The starting design was a 123-residue nanobody directed at a plasmid stabilization system protein from Campylobacterales. The poses, contacts and effects described here come from a structural model and are plausible predictions that no experiment has checked.

Target sequence: MIIKYSDRFEGEFFEVYTFIALDSIDMALKFKNELKKSIENISSMPYKNRKSTKINDDNIRELIFKTYVVPYKIEQNEIWILGIFNQNLWEL

Starting nanobody: QVQLQESGGGLVQAGGSLRLSCTTSGLTSGNDIISWFRQAPGEEREFVGAIIRDFTSTDYADSVKGRFTISRDNAKNTFYLQMNSLKTEDTAVYYCAAGRAGYPRRAEEYDYWGQGTQVTVSS

Residues are numbered sequentially along each chain, not by an antibody scheme. The nanobody sat on a mostly helical face of the target. In CDR2, Ala50, Ile52, Phe55, Ser57 and Asp59 covered an aromatic patch that included target Phe9, Phe13, Phe14 and Tyr17, and the loop formed hydrogen bonds to target Glu10, Lys32 and Lys36. In CDR1, Asp32 made a salt bridge with target Lys32 and a hydrogen bond to Tyr17. CDR3 rested against target Phe14, Tyr17, Thr18, Leu22 and Ile25.

## Step 1: S57N and G102V

With S57N in CDR2 and G102V in CDR3, the nanobody was a much poorer predicted binder. Ser57 had hydrogen-bonded to the backbone of target Glu10 and lain against Phe13 and Phe14, while Gly102 had only grazed target Thr18, Ala21 and Leu22. The variant had no reliable pose. Both replacements were larger, so crowding at either site was possible.

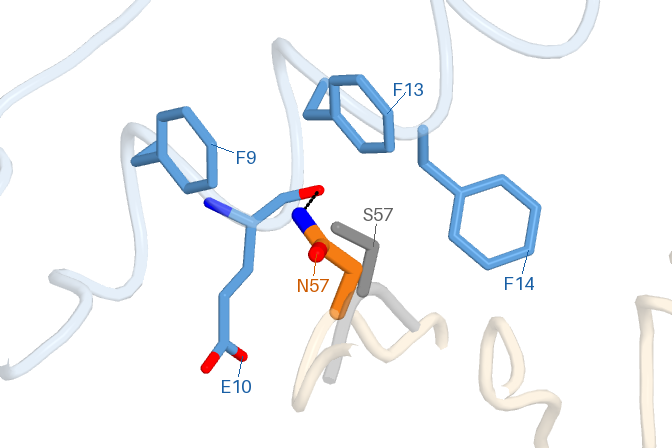
S57N near target Glu10, Phe13 and Phe14, with the old side chain in gray, the new one in orange and target residues in blue. These views use one predicted model apiece and draw its polar contacts as dashes; the discussion ignores those that don't recur across predictions.

## Step 2: G102F and Y103G

The CDR3 mutations G102F and Y103G ranked lower than the start. They removed the ring that had rested on target Leu22 and added one at the preceding position, where there had been no side chain. The model could not place this variant with confidence, and either change may have been responsible.

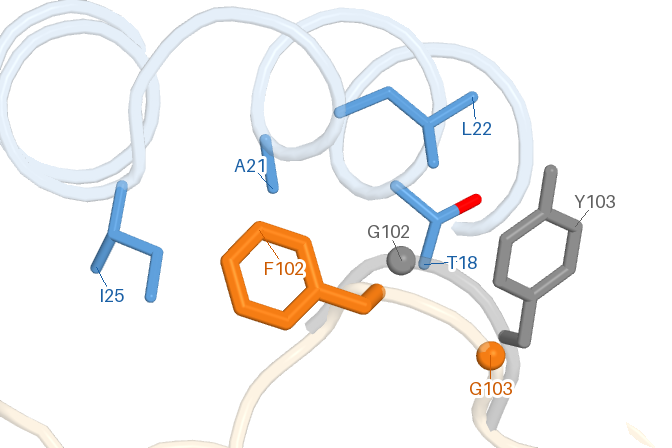
G102F and Y103G with target Thr18, Ala21, Leu22 and Ile25.

## Step 3: D54M

D54M in CDR2 was expected to reduce affinity. Asp54 had bonded to target Lys36 through its backbone, which methionine could also do in principle, but no dependable pose emerged. A negative side chain may suit the neighbourhood of target Lys32 and Lys36 better than a hydrophobic one.

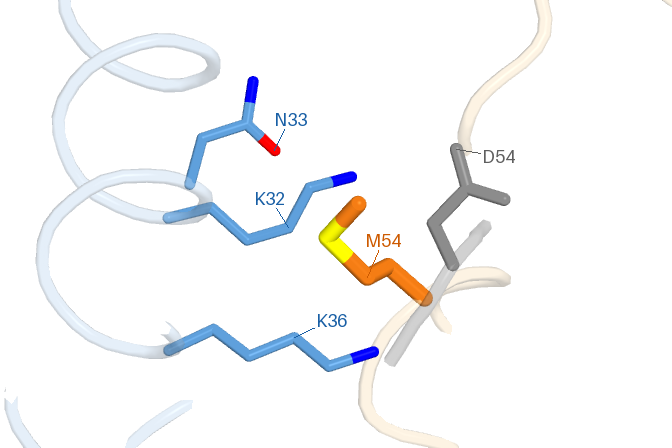
D54M beside target Lys32, Asn33 and Lys36.

## Step 4: I52V

I52V left the prediction essentially unchanged and was not kept. Ile52 had reached target Phe13, Phe14, Tyr17 and Lys32, whereas the shorter valine held only Phe14 and Tyr17. Binder Ile33 gained contact with target Tyr17, which may have compensated.

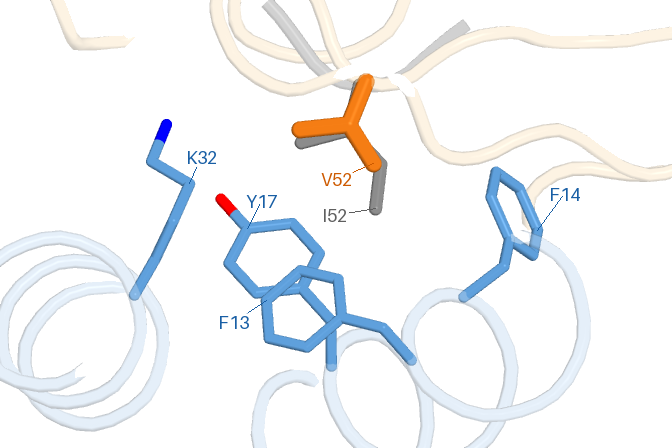
I52V among target Phe13, Phe14, Tyr17 and Lys32.

## Step 5: T56N and Y103K

T56N and Y103K together came out ahead in the prediction, and the variant became the working design. Thr56 had only brushed target Tyr5 and Glu10, but Asn56 bonded to Glu10 through its backbone, and neighbouring Ser57 gained further hydrogen bonds to that glutamate. In CDR3, Lys103 lay against target Leu22 as the tyrosine had, presumably using its hydrocarbon stem. The new bonds pointed toward CDR2, although this step could not separate the mutations.

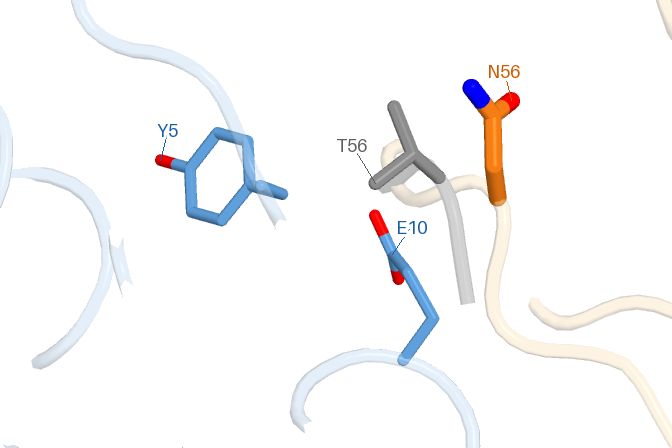
T56N next to target Tyr5 and Glu10.

## Step 6: I52V and S57T

Combining I52V with S57T gave a far weaker predicted binder, with no trustworthy pose. Ile52 had covered target Phe13, Phe14 and Tyr17, and Ser57 had been closely bonded to target Glu10. Since I52V had been neutral in the starting design, S57T was the likelier cause. Threonine keeps the hydroxyl, but its extra methyl group may not have fitted.

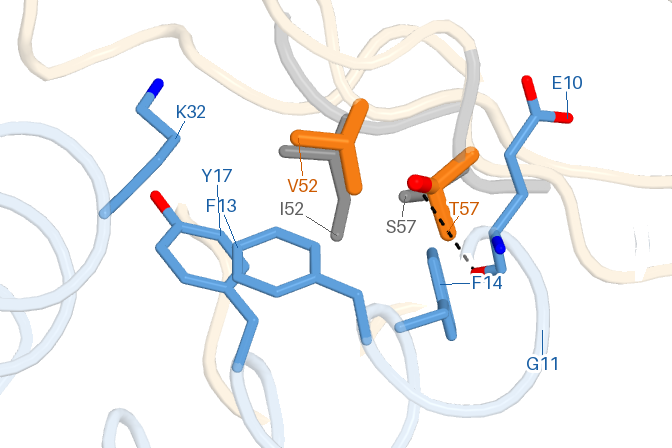
S57T and I52V with target Glu10, Phe13, Phe14 and Tyr17.

## Step 7: S57R and R100K

The variant carrying S57R and R100K ranked far lower and could not be placed reliably. R100K preserved the charge of a side chain that had leaned on target Ile25. S57R was the more drastic change, putting a long side chain where serine had nestled against target Glu10 and Phe14, though its effect was not isolated.

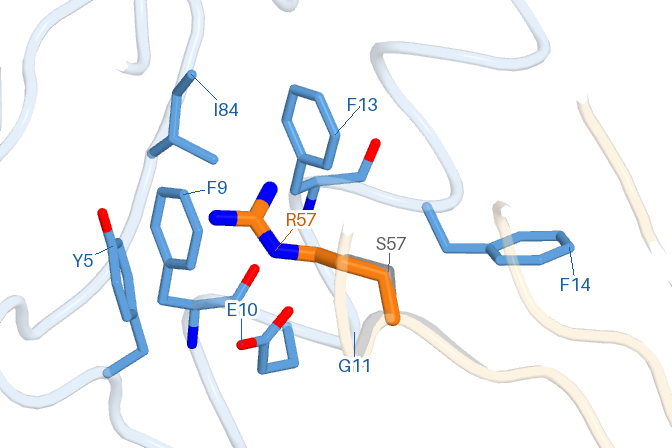
S57R, with the variant laid onto the earlier design's pose, near target Phe9, Glu10, Phe13 and Phe14.

## Step 8: T28S

T28S in CDR1 made no appreciable difference to the prediction. Neither threonine nor serine kept steady contact with the target, and the working design retained Thr28.

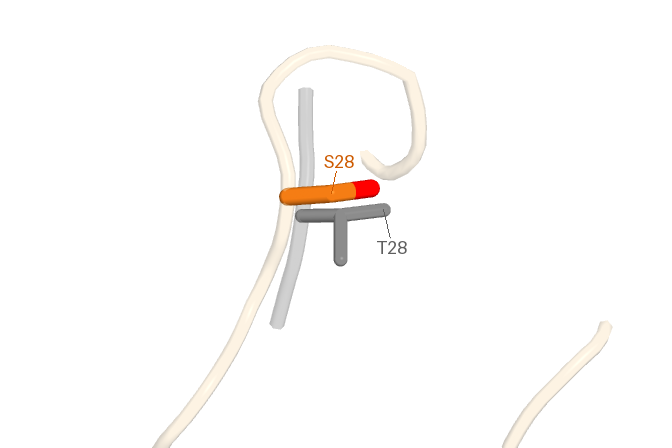
T28S, with no target residue close enough to be drawn.

## Step 9: A101V

A101V in CDR3 was expected to enhance affinity and was carried forward. Ala101 had rested on target Tyr17, while valine only skimmed Ala21 and Ile25. The gains lay elsewhere: binder Arg100 formed a salt bridge with target Asp26, Ile33 settled on target Tyr17, and Asp32 pressed against target Lys32. The branched side chain may have helped by adjusting how the loops sat.

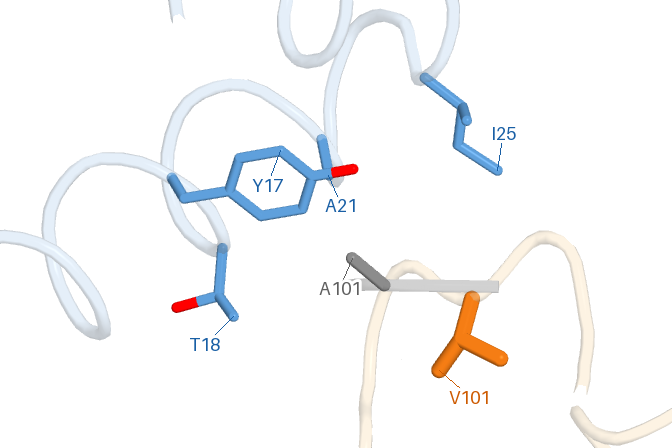
A101V with target Tyr17, Thr18, Ala21 and Ile25.

## Step 10: N56T

N56T, which restored the original residue, fell far behind in the prediction. Thr56 still hydrogen-bonded to target Glu10, but not through the backbone as Asn56 had, and binder Asp54 lost its backbone bond to target Lys36. This single mutation showed that Asn56 mattered in the working design. Asparagine adopts turn conformations more readily than threonine and may have held CDR2 in a favourable shape.

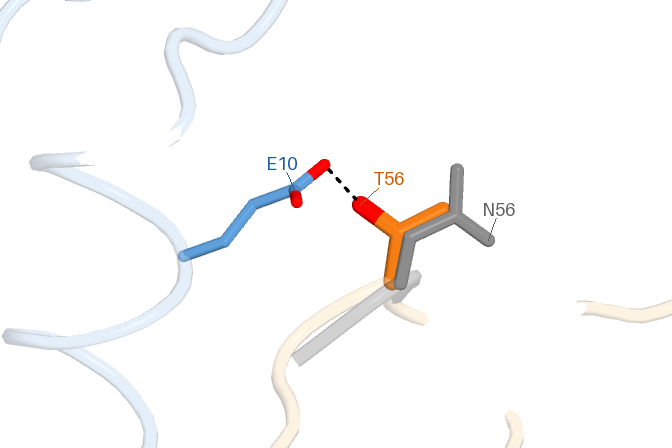
N56T beside target Glu10.

## Step 11: S57V and R100S

S57V with R100S was expected to be a much weaker binder. Val57 still touched target Glu10 and Phe14 but made none of the serine's hydrogen bonds. Ser100 hardly reached target Ile25 and gave up the salt bridge to Asp26. Binder Ile33 and Ala50 also lost their packing, and Asp54 lost a salt bridge to target Lys32. New contacts from Val101 to target Tyr17 and Ala21 evidently did not make up for this.

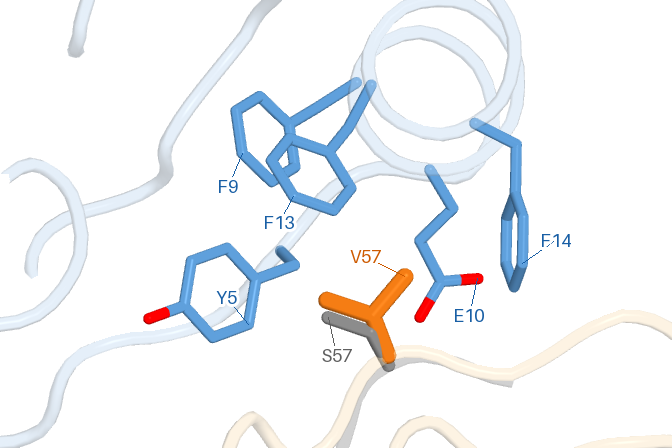
S57V, with the old binder laid onto the new pose, near target Glu10, Phe13 and Phe14.

## Step 12: R53W and S57N

The CDR2 pair R53W and S57N ranked much lower, and its pose was uncertain. Arg53 had been in only marginal contact with target Lys32, whereas Ser57 was central to the bonding around target Glu10. S57N had also featured in the poor result of step 1, which cast suspicion on it without clearing the bulky tryptophan.

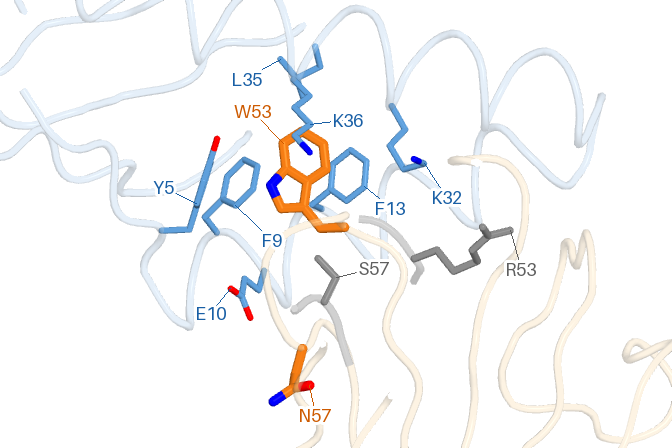
S57N and R53W with target Glu10, Phe13, Lys32 and Lys36.

## Step 13: D32I and D59L

D32I and D59L produced a far poorer predicted binder that lacked a dependable pose. Isoleucine could supply neither the salt bridge from binder Asp32 to target Lys32 nor the hydrogen bond to Tyr17. Leucine might have seemed a good partner for target Phe14, which binder Asp59 had touched, but its own effect could not be separated.

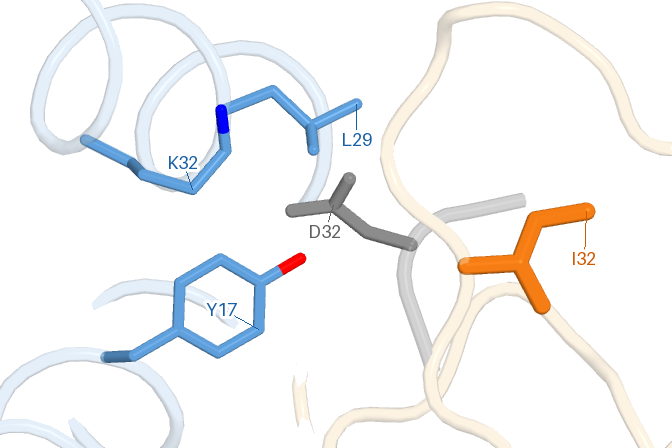
D32I near target Tyr17, Leu29 and Lys32.

## Step 14: D32F and D59N

With D32F and D59N, the design came out behind in the prediction. Asn59 kept the contact with target Phe14, but binder Phe32 had no steady contact in place of the aspartate's bonds to target Tyr17 and Lys32, making it the likelier cause. CDR2 also rearranged: Asp54 traded its backbone bond to target Lys36 for a salt bridge, and Asn56 lost its backbone bond to target Glu10.

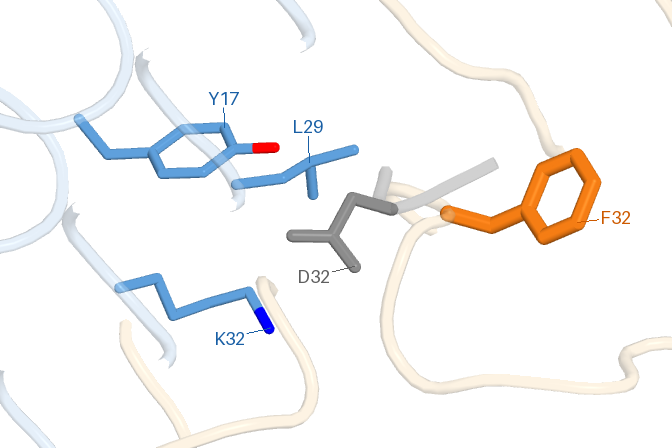
D32F with target Tyr17, Leu29 and Lys32.

## Step 15: D32S and R53K

D32S plus R53K was expected to reduce affinity. Binder Ser32 preserved the hydrogen bond to target Tyr17 but lost the salt bridge and packing, and Lys53 made no lasting contact. Although binder Phe55 gained target Leu35 and Ile39, Asn56 and Ser57 lost bonds to target Glu10. Together with the preceding two steps, this suggested that the charge at binder position 32 mattered, though it was never changed alone.

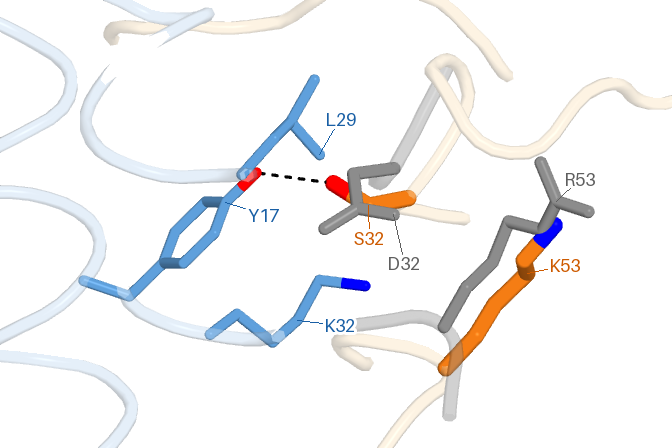
D32S and R53K beside target Tyr17, Leu29 and Lys32.

## Step 16: S57K

S57K alone ranked far lower than the working design, and the model found no convincing pose. Lysine could in principle have paired with target Glu10. The result suggested that the serine's small size and short-range hydrogen bonds counted for more than a complementary charge.

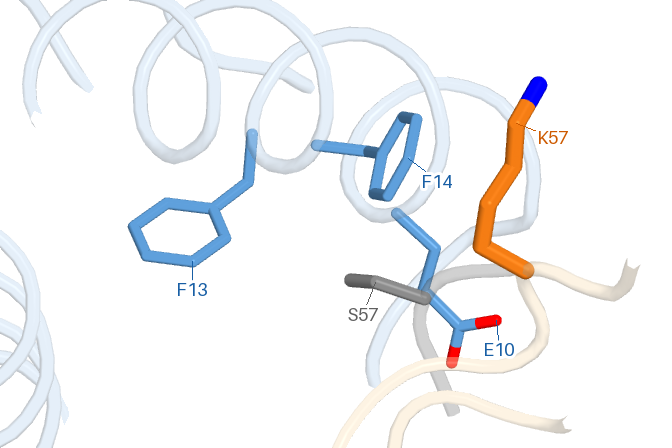
S57K near target Glu10, Phe13 and Phe14.

## Step 17: I34L and G102A

I34L and G102A gave a better predicted binder, which became the working design. Binder position 34 had no steady target contact before or after. Where Gly102 had only grazed the helix, the methyl group of Ala102 sat against target Ala21 and Leu22. Filling that small gap was the apparent benefit, but an indirect contribution from Leu34 remained possible.

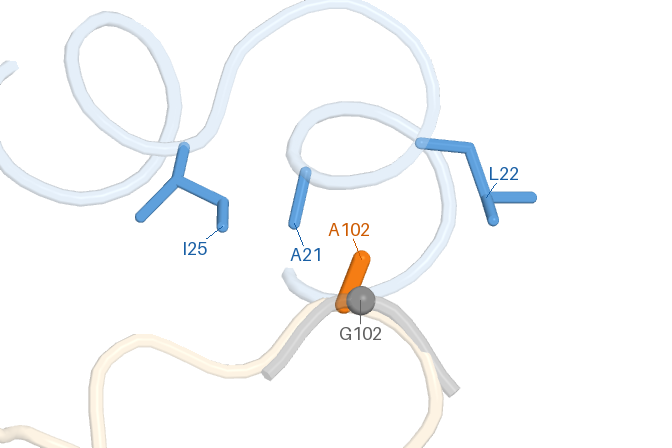
G102A against target Ala21, Leu22 and Ile25.

## Step 18: S29Q and I33S

The CDR1 mutations S29Q and I33S were expected to weaken binding greatly. Binder Ser29 had only brushed target Leu29, while Ile33 had rested on target Tyr17, and neither replacement held a steady contact. In CDR2, Ile52 lost target Phe13, and the backbone bonds from Asp54 and Asn56 disappeared. Removing the hydrophobic Ile33 was the more probable, though untested, cause.

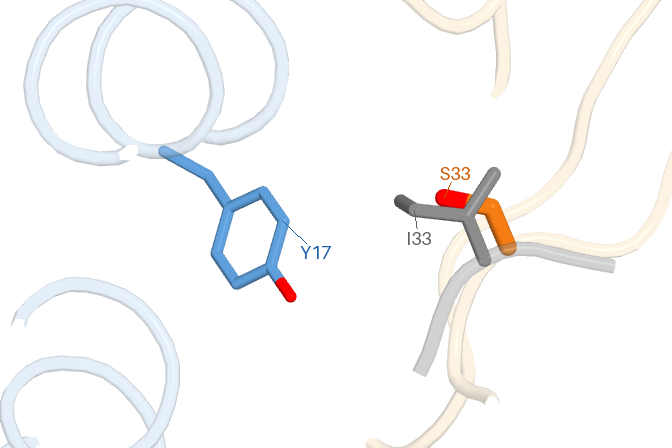
I33S beside target Tyr17.

## The final design and the target's preferences

The best design was that of step 17, carrying I34L, T56N, A101V, G102A and Y103K. It ranked far higher than the start and had a confidently predicted interface.

Final nanobody: QVQLQESGGGLVQAGGSLRLSCTTSGLTSGNDILSWFRQAPGEEREFVGAIIRDFNSTDYADSVKGRFTISRDNAKNTFYLQMNSLKTEDTAVYYCAAGRVAKPRRAEEYDYWGQGTQVTVSS

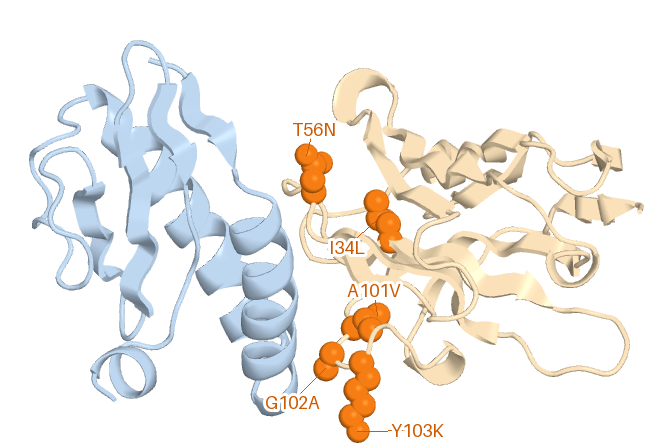
The whole final complex, with the target in pale blue, the binder in pale orange and side chains that differ from the start as orange spheres.

The predictions favoured hydrophobic cover for the target's aromatic patch, supplied by binder Ile33, Ala50, Ile52, Phe55 and Pro104. At target Glu10 they favoured binder Asn56 and a small, hydrogen-bonding Ser57. Every variant that replaced this serine ranked far lower, although only lysine was tried alone.

Around the patch, the model favoured complementary charges: binder Asp32 and Asp54 toward target Lys32, and binder Arg100 toward target Asp26. Near target Ala21, Leu22 and Ile25 it favoured modest hydrophobic side chains, Val101 and Ala102, with either tyrosine or lysine at binder position 103 able to lie on Leu22.

The changes to avoid, on these predictions, were enlarging Ser57, returning position 56 to threonine and replacing Asp54 with methionine. Evidence from paired mutations also argued against removing the charge of Asp32, making position 33 small and polar, or putting a bulky residue at position 102.